Substitutions in a nanobody against an S4 domain protein

A lysine in a loop of the target, an S4 domain protein from Veillonellaceae, lay at the centre of this binding site, with the nanobody gathered around it. All structures and binding outcomes here were computed predictions of the interface, untested by experiment.

Target sequence: MKDIVIKTEKIQLDQFLKWADIVESGGQAGFLIADKKVIVNGEICTVKRKQLVTGDVIIIKDNGKYRLVGAK

Starting nanobody: QVQLQESGGGLVQAGGSLRLSCAASGRIPSNYDVGWFRQAPGKEREFVATVEWGGSSTVYADFVKGRFTLSRDNAKNMVYLQMNSLKPEDTAVYYCGAMRSENPVIIERSFDYWGQGTQVTVSS

Here is the predicted structure of the unmutated complex.
């Protein structure tokens, strides 16, 4: 599991996928999410604009497991 | 075009202190963050600290726990990392880097510019 620091309190799932360079575009993010490849806190997430916060655990099938951590 | 050069690394005993410097050889845009990553042998680069170049906001990794202080001198085009209470676990190559401030995610791939690194070794 890889910790990823975010500068903000919240980030949308599709924005996280793009900024973390997991996908190249919002369209690719949408496809990945609609294909049920994204698990947030143990549940499949199909909500493209899901608000992620620090402490959230994101699993992306065939890619990796990530934990969002805050800045101090 | 920005070029970054680290200095100030070396060998220090556990509990000791060391100050790293990062010199920029070009104008750093005000919309960039400048800071430090480190890489221990056989491990991935990990975030240490950043500061907004055009502001005063700083961000520290959790493992720092107040032991390291990031500062800058815009007139001299310098960023400093004061490292106190050093532990053997802090042994690594320390890299200076710069990323766009608009990017909310701090990972190695977020950084547009990197220095060549400076070795810090903490003996017990």
């Amino acid at each position: 599991m890889k910790d990823i620091v975010i500068k903000t309190e919240k980030i949308q799932l599709d924005q996280f996928l793009k900024w973390a360079d997991i996908v190249e575009s919002g369209g690719q993010a949408g496809f990945l999410i609609a294909d049920k490849k994204v698990i947030v806190n143990g549940e499949i997430c199909t909500v493209k604009r899901k608000q992620l916060v620090t402490g959230d655990v994101i699993i992306i099938k065939d890619n990796g497991k990530y934990r969002l951590v805050g800045a101090k | 075009q920005v070029q970054l050069q680290e200095s100030g690394g070396g060998l220090v005993q556990a509990g000791g202190s060391l100050r790293l410097s990062c010199a920029a050889s070009g104008r750093i845009p005000s919309n960039y963050d400048v800071g430090w990553f480190r890489q221990a042998p056989g491990k991935e680069r990990e975030f240490v600290a950043t500061v907004e170049w055009g502001g005063s906001s700083t961000v520290y990794a959790d493992f720092v726990k107040g032991r390291f202080t990031l500062s800058r001198d815009n007139a001299k085009n310098m960023v400093y990392l004061q490292m106190n209470s050093l532990k053997p676990e802090d042994t690594a190559v320390y890299y200076c880097g710069a990323m766009r401030s608009e990017n909310p995610v701090i990972i190695e791939r977020s950084f547009d510019y990197w220095g060549q690194g400076t070795q810090v070794t903490v003996s017990s």

Numbering runs sequentially along each chain, without an antibody scheme. That lysine, target Lys7, met the binder's CDR1 and CDR3 loops. CDR3 also covered a hydrophobic patch (target Ile4, Val5, Ile11, Trp19 and Ala20) and reached target Asp21. Each mutant carried substitutions in the working design, the best nanobody so far.

1. Arg100Lys and Arg109Lys changed CDR3, where Arg100 grazed target Lys7 and Arg109 formed a salt bridge with target Asp21. With these substitutions, engagement was predicted to be enhanced, and both were kept. Lys100 made a backbone hydrogen bond to Lys7, a possible source of the gain, while Lys109 preserved the bridge.

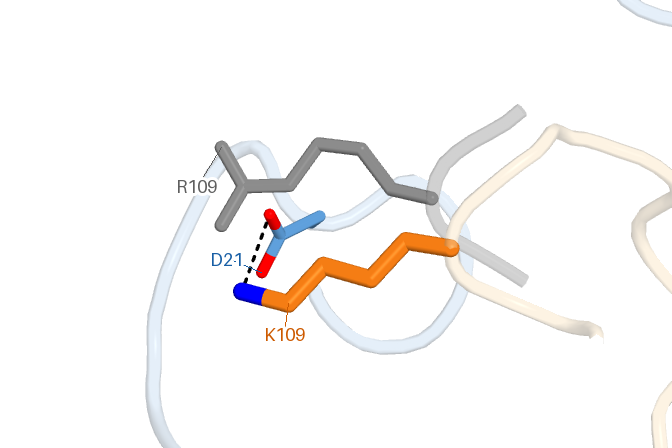
Arg109Lys beside target Asp21, with the old side chain gray, the new one orange and the target blue. Dashes in these pictures mark polar contacts in a single prediction; only those that persist from model to model count as bonds in the text.

2. Met99Tyr and Pro104Lys replaced a methionine resting against target Lys7 and a proline that hydrogen-bonded backbone to backbone with Lys7 and touched target Ile11 and Trp19. Predicted binding deteriorated sharply versus the working design. The Lys7 contacts survived, but Lys104 lost Ile11 and Trp19, suggesting that a charged side chain suited this hydrophobic patch poorly.

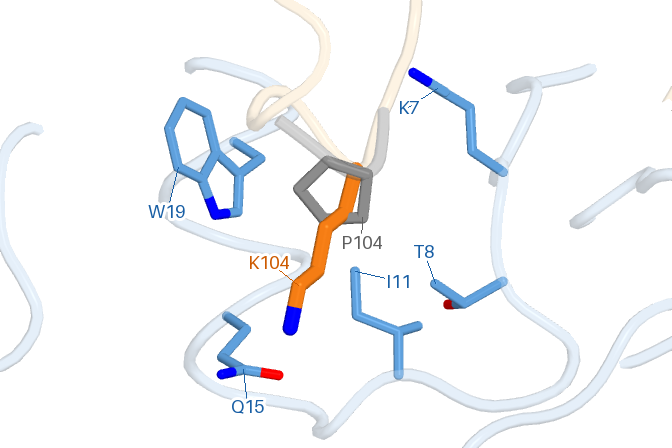
Pro104Lys near target Lys7, Ile11 and Trp19.

3. Asp33Tyr replaced CDR1's salt bridge partner for target Lys7, and Asn103Asp changed a residue touching target Trp19 and bonding to Lys7 through the backbone. Following these substitutions, the modelled complex was much less stable. No reliable pose emerged, though tyrosine could not have supplied the lost charge pairing.

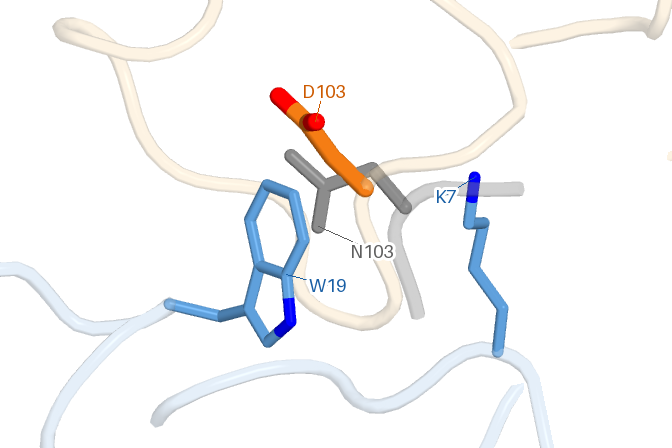
Asn103Asp near target Lys7 and Trp19.

4. Ser101Arg and Asn103Glu put charges at positions with backbone hydrogen bonds to target Lys7, the latter also adjoining target Trp19. Checked in silico, the mutant looked like a large downgrade. Its placement was uncertain, so contacts could not explain the loss.

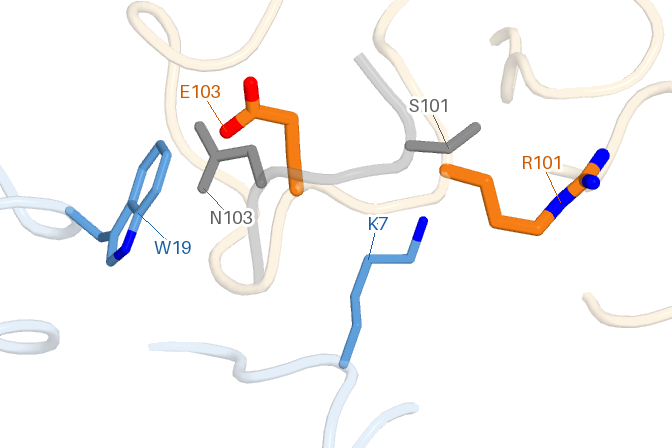
Ser101Arg and Asn103Glu with target Lys7 and Trp19.

5. Val105Phe enlarged a residue lying against target Trp19 and Ala20. Ile106Gly stripped the side chain from one that touched target Val5 and Lys7 and paired with Val5's backbone. Engagement was expected to be severely impaired. The pose was unreliable, perhaps because phenylalanine crowded the patch or glycine loosened the loop.

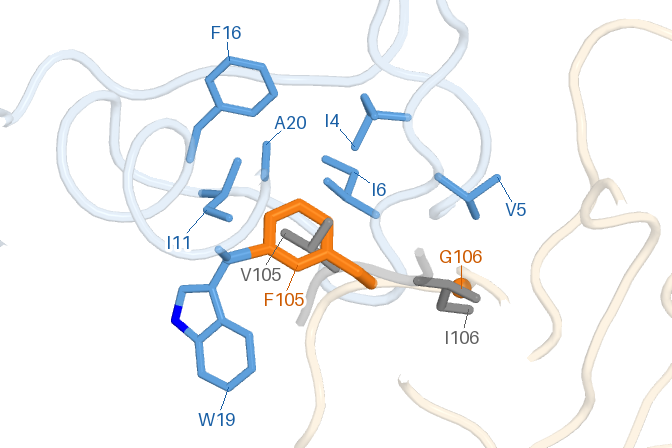
Val105Phe and Ile106Gly with target Val5, Trp19 and Ala20.

6. Asp33Glu lengthened the acid paired with target Lys7, and Pro104Ile replaced the ring against target Ile11 and Trp19. Computed binding fell far below the working design's. The salt bridge, backbone bond and hydrophobic contacts all persisted, leaving the drop unexplained, although proline's rigidity may have mattered.

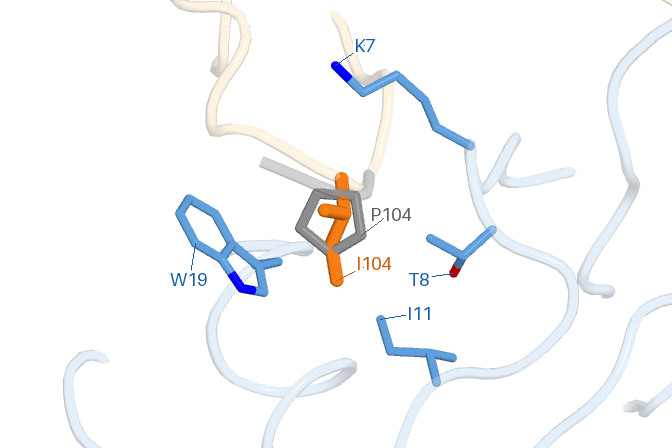
Pro104Ile with target Lys7, Ile11 and Trp19.

7. Val105Arg and Ile107Pro changed side chains that shared target Ala20 and reached target Trp19 and Ile4, respectively. Afterwards, the complex was predicted to be far less stable. No dependable pose was found. Burying a charge is costly and proline restricts the backbone, so either could have contributed.

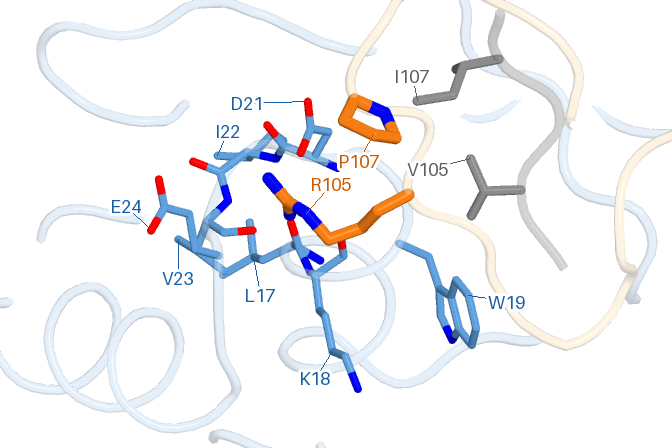
Val105Arg and Ile107Pro laid onto the earlier design's pose, near target Trp19 and Asp21.

8. Asp33Gln neutralized the partner of target Lys7, while Pro104Trp enlarged the residue facing target Ile11 and Trp19. In silico, this looked like a major downgrade. The binder could not be placed with confidence, possibly owing to lost charge or excess bulk.

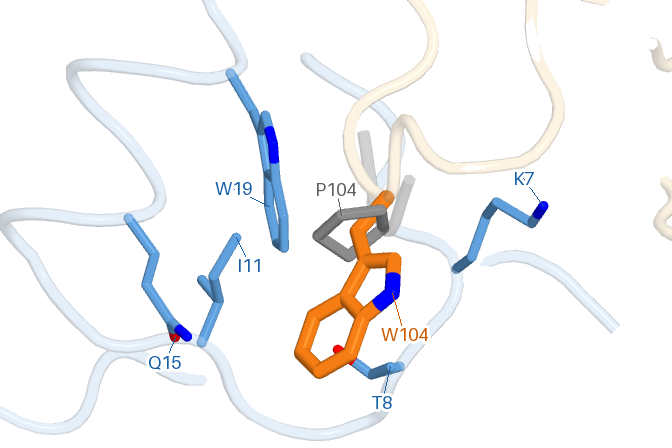
Pro104Trp near target Lys7, Ile11 and Trp19.

9. Ser56Gly and Val59Gly trimmed CDR2, where Ser56 had no lasting target contact and Val59 leaned on target Ala71. Engagement was predicted to be enhanced, and both joined the working design. Gly56 stayed uninvolved and Gly59 only brushed target Ala71 and Lys72, but the binder's framework Phe47 now reached Ala71. Removing the valine may have let the target's tail settle against that ring.

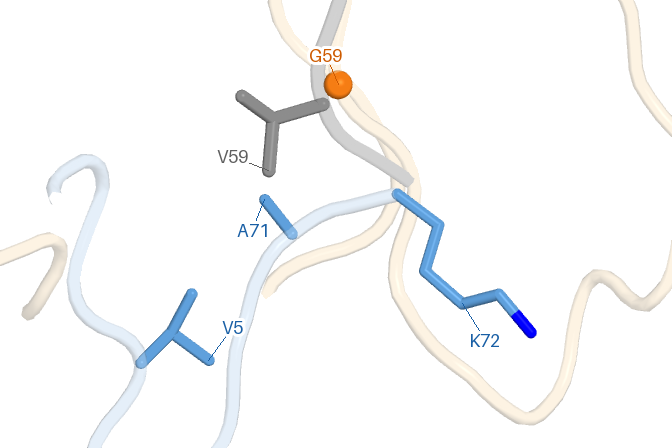
Val59Gly with target Val5, Ala71 and Lys72.

10. Pro104Ile again replaced the proline against target Ile11 and Trp19, while Lys109Arg restored the original partner of target Asp21. Predicted binding deteriorated steeply. Arg109 kept the bridge, whereas Ile104 traded Trp19 for target Thr8. Together with mutant 6, this cast suspicion on the isoleucine without isolating it.

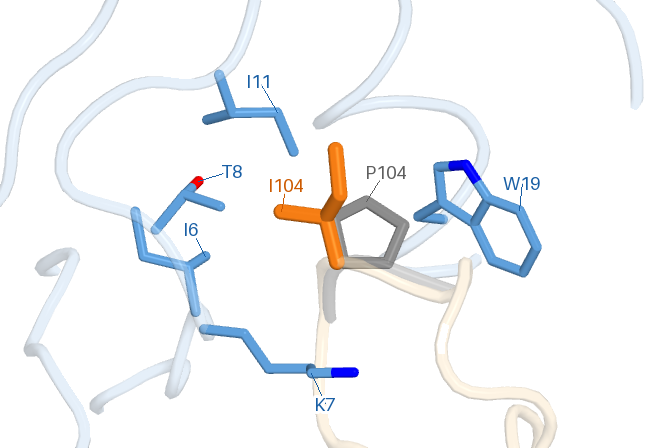
Pro104Ile with target Thr8, Ile11 and Trp19.

11. Asp33Phe removed the acid facing target Lys7, and Thr58Ala shortened a CDR2 residue grazing target Lys72. Following these substitutions, the modelled complex was much less stable. Ala58 still grazed Lys72, and Phe33 lay against Lys7 without balancing its charge, making the missing salt bridge the likelier cause.

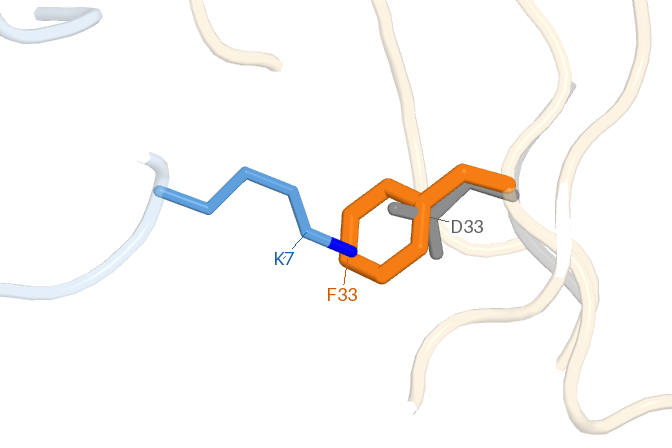
Asp33Phe beside target Lys7.

12. Pro104Glu and Val105Tyr replaced the compact pair covering target Ile11, Trp19 and Ala20. Checked computationally, the mutant looked far worse. Its pose remained unresolved, but an acid and a large polar ring plausibly fitted this nonpolar surface badly.

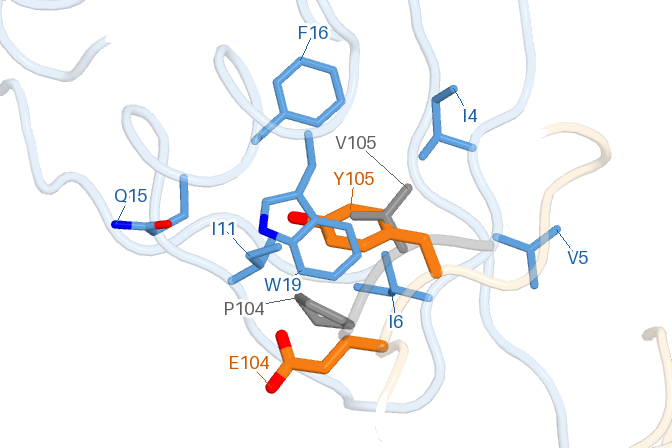
Pro104Glu and Val105Tyr with target Ile11, Phe16 and Trp19.

13. Gly59Arg added a long side chain near target Ala71 and Lys72, and Ser101Asp altered a backbone partner of target Lys7. Engagement was expected to be impaired. Asp101 kept its bond, while Arg59 touched Lys7 and hydrogen-bonded to its backbone. The added contacts did not explain the decline, though confining a flexible arginine may have carried a cost.

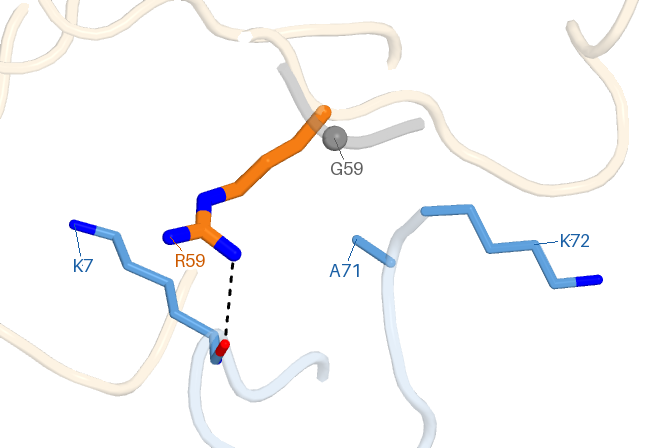
Gly59Arg with target Lys7, Ala71 and Lys72.

14. Pro104Asn and Ile106Lys put polar side chains on the residues paired with the backbones of target Lys7 and Val5. Computed binding dropped greatly versus the working design. No trustworthy pose resulted, perhaps because that pairing needed nonpolar side chains to hold it in place.

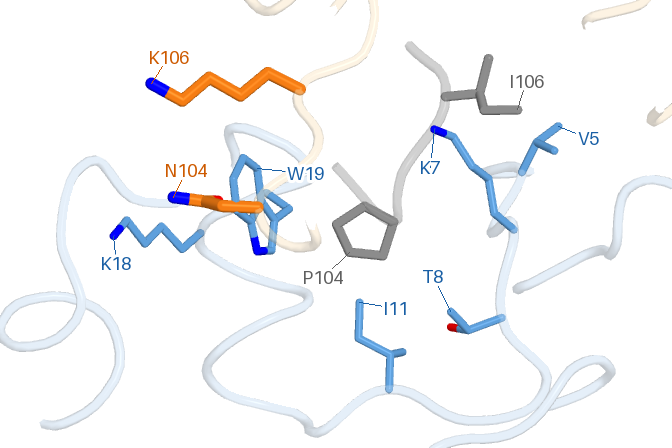
Pro104Asn and Ile106Lys laid onto the earlier design's pose, near target Val5, Lys7 and Trp19.

15. Asp33Pro and Ser101Gly changed residues that held target Lys7 by a salt bridge and a backbone hydrogen bond, respectively. The resulting complex was predicted to be far less stable. Its geometry was uncertain, and either the lost acid or altered loop flexibility could have been responsible.

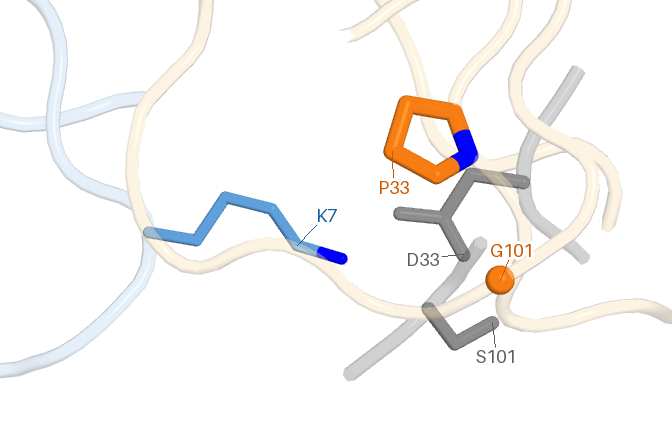
Asp33Pro and Ser101Gly around target Lys7.

16. Asn103Ser shortened a residue contacting target Lys7 and Trp19, and Lys109Arg exchanged the base paired with target Asp21. In silico, this looked like a downgrade. Ser103 retained its contacts, Arg109 kept the bridge but sat less snugly against Asp21, and binder Val105 shifted from target Ala20 to Ile4. The loop may have seated less well.

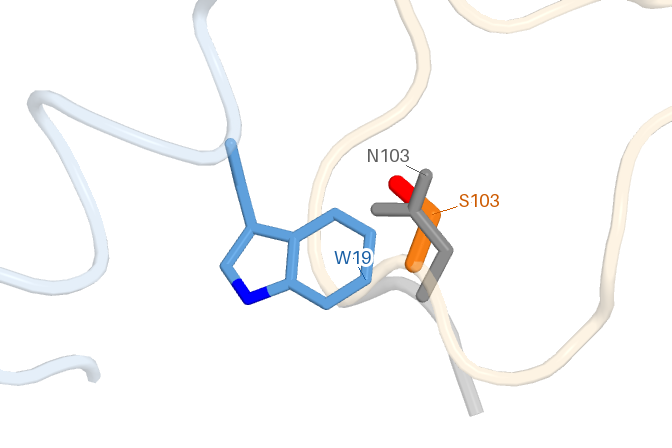
Asn103Ser beside target Trp19.

17. Met99Arg replaced the methionine against target Lys7, and Phe111Tyr changed a CDR3 residue without a consistent target contact. Engagement was predicted to be enhanced, and both were carried forward. Arg99 brought a like charge near Lys7, but binder Glu52 in CDR2 gained a salt bridge to that lysine. This may have outweighed the repulsion, the loss of binder Asn103's bond to Lys7, and binder Lys109's looser fit against target Asp21.

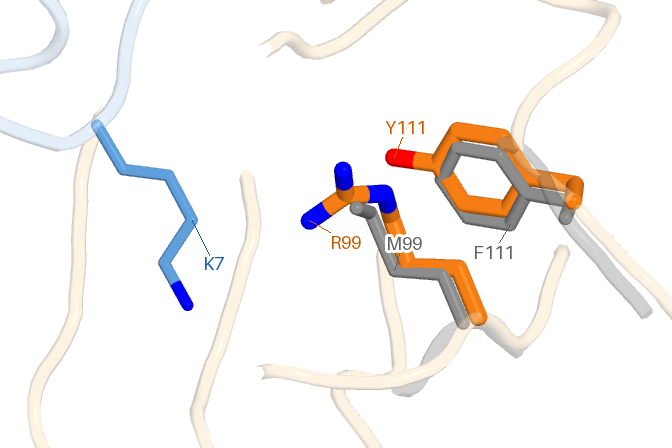
Met99Arg and Phe111Tyr with target Lys7.

18. Glu102Arg reversed a charge beside target Trp19, and Ile107Val shortened the side chain spanning target Ile4 and Ala20. Following these substitutions, the modelled complex was much less stable. Arg102 still touched Trp19 and binder Lys109 regained its close fit with target Asp21, but Val107 lost Ala20. Reduced hydrophobic coverage or extra positive charge could have explained the drop.

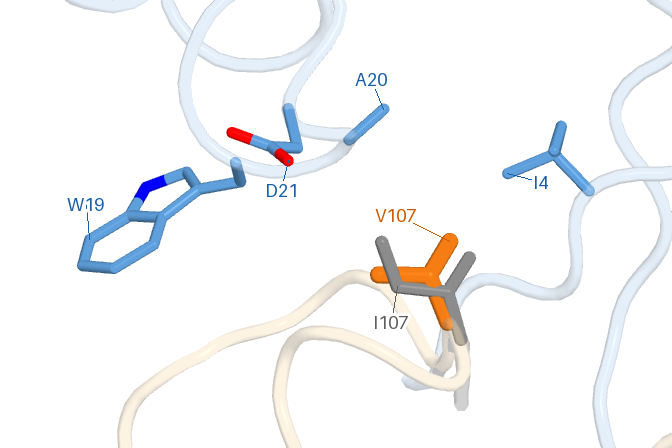
Ile107Val near target Ile4 and Ala20.

19. Glu102Val and Pro104Tyr changed neighbours of target Trp19, the proline also touching target Ile11. Predicted binding deteriorated versus the working design. Val102 only skimmed Trp19, while Tyr104 kept its backbone bond and lay against target Lys7, Thr8 and Trp19 but missed Ile11. Its ring may have been only a partial replacement for proline.

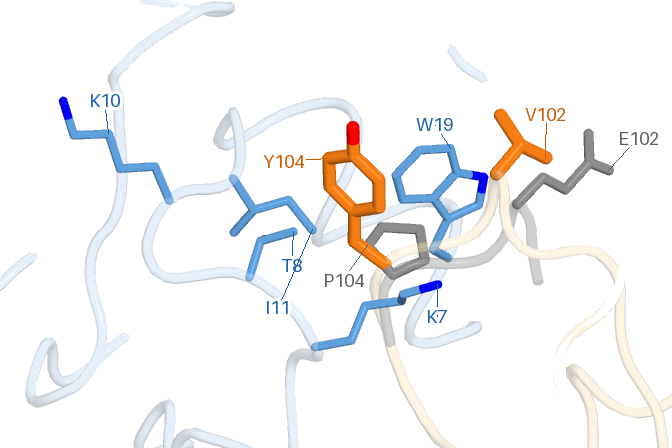
Glu102Val and Pro104Tyr with target Lys7, Thr8, Ile11 and Trp19.

The best design was mutant 17, carrying Ser56Gly, Val59Gly, Met99Arg, Arg100Lys, Arg109Lys and Phe111Tyr. It was predicted to bind far better than the starting nanobody, with a confidently modelled interface.

Final nanobody: QVQLQESGGGLVQAGGSLRLSCAASGRIPSNYDVGWFRQAPGKEREFVATVEWGGGSTGYADFVKGRFTLSRDNAKNMVYLQMNSLKPEDTAVYYCGARKSENPVIIEKSYDYWGQGTQVTVSS

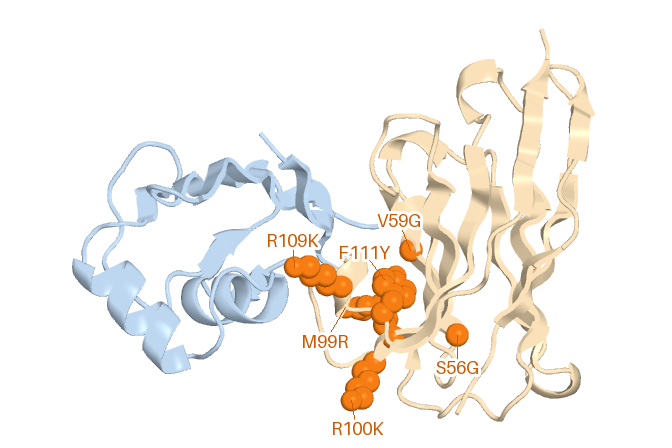
The final complex, with the target pale blue, the binder pale orange and side chains that differ from the start as orange spheres.

The predictions favored a binder that met target Lys7 with acids, Asp33 and Glu52, and with backbone hydrogen bonds involving Ser101 and Pro104. Over the target's hydrophobic patch they favored the aliphatic run of Pro104, Val105, Ile106 and Ile107, with Ile106 paired to target Val5's backbone and binder Glu102 and Asn103 against target Trp19. Target Asp21 was served by a positive side chain at binder position 109, where lysine appeared preferable to arginine. At the target's tail, binder Phe47 covered Val5 and Ala71, and binder Tyr60 paired with Lys72's backbone, with glycine favored at position 59.

The predictions argued against replacing binder Asp33 or Pro104, even with similar chemistry, and against charges or large rings within the aliphatic run. The predicted gains came from substitutions around that core, which stayed intact. Because substitutions always came in pairs, each single-position preference remained an inference.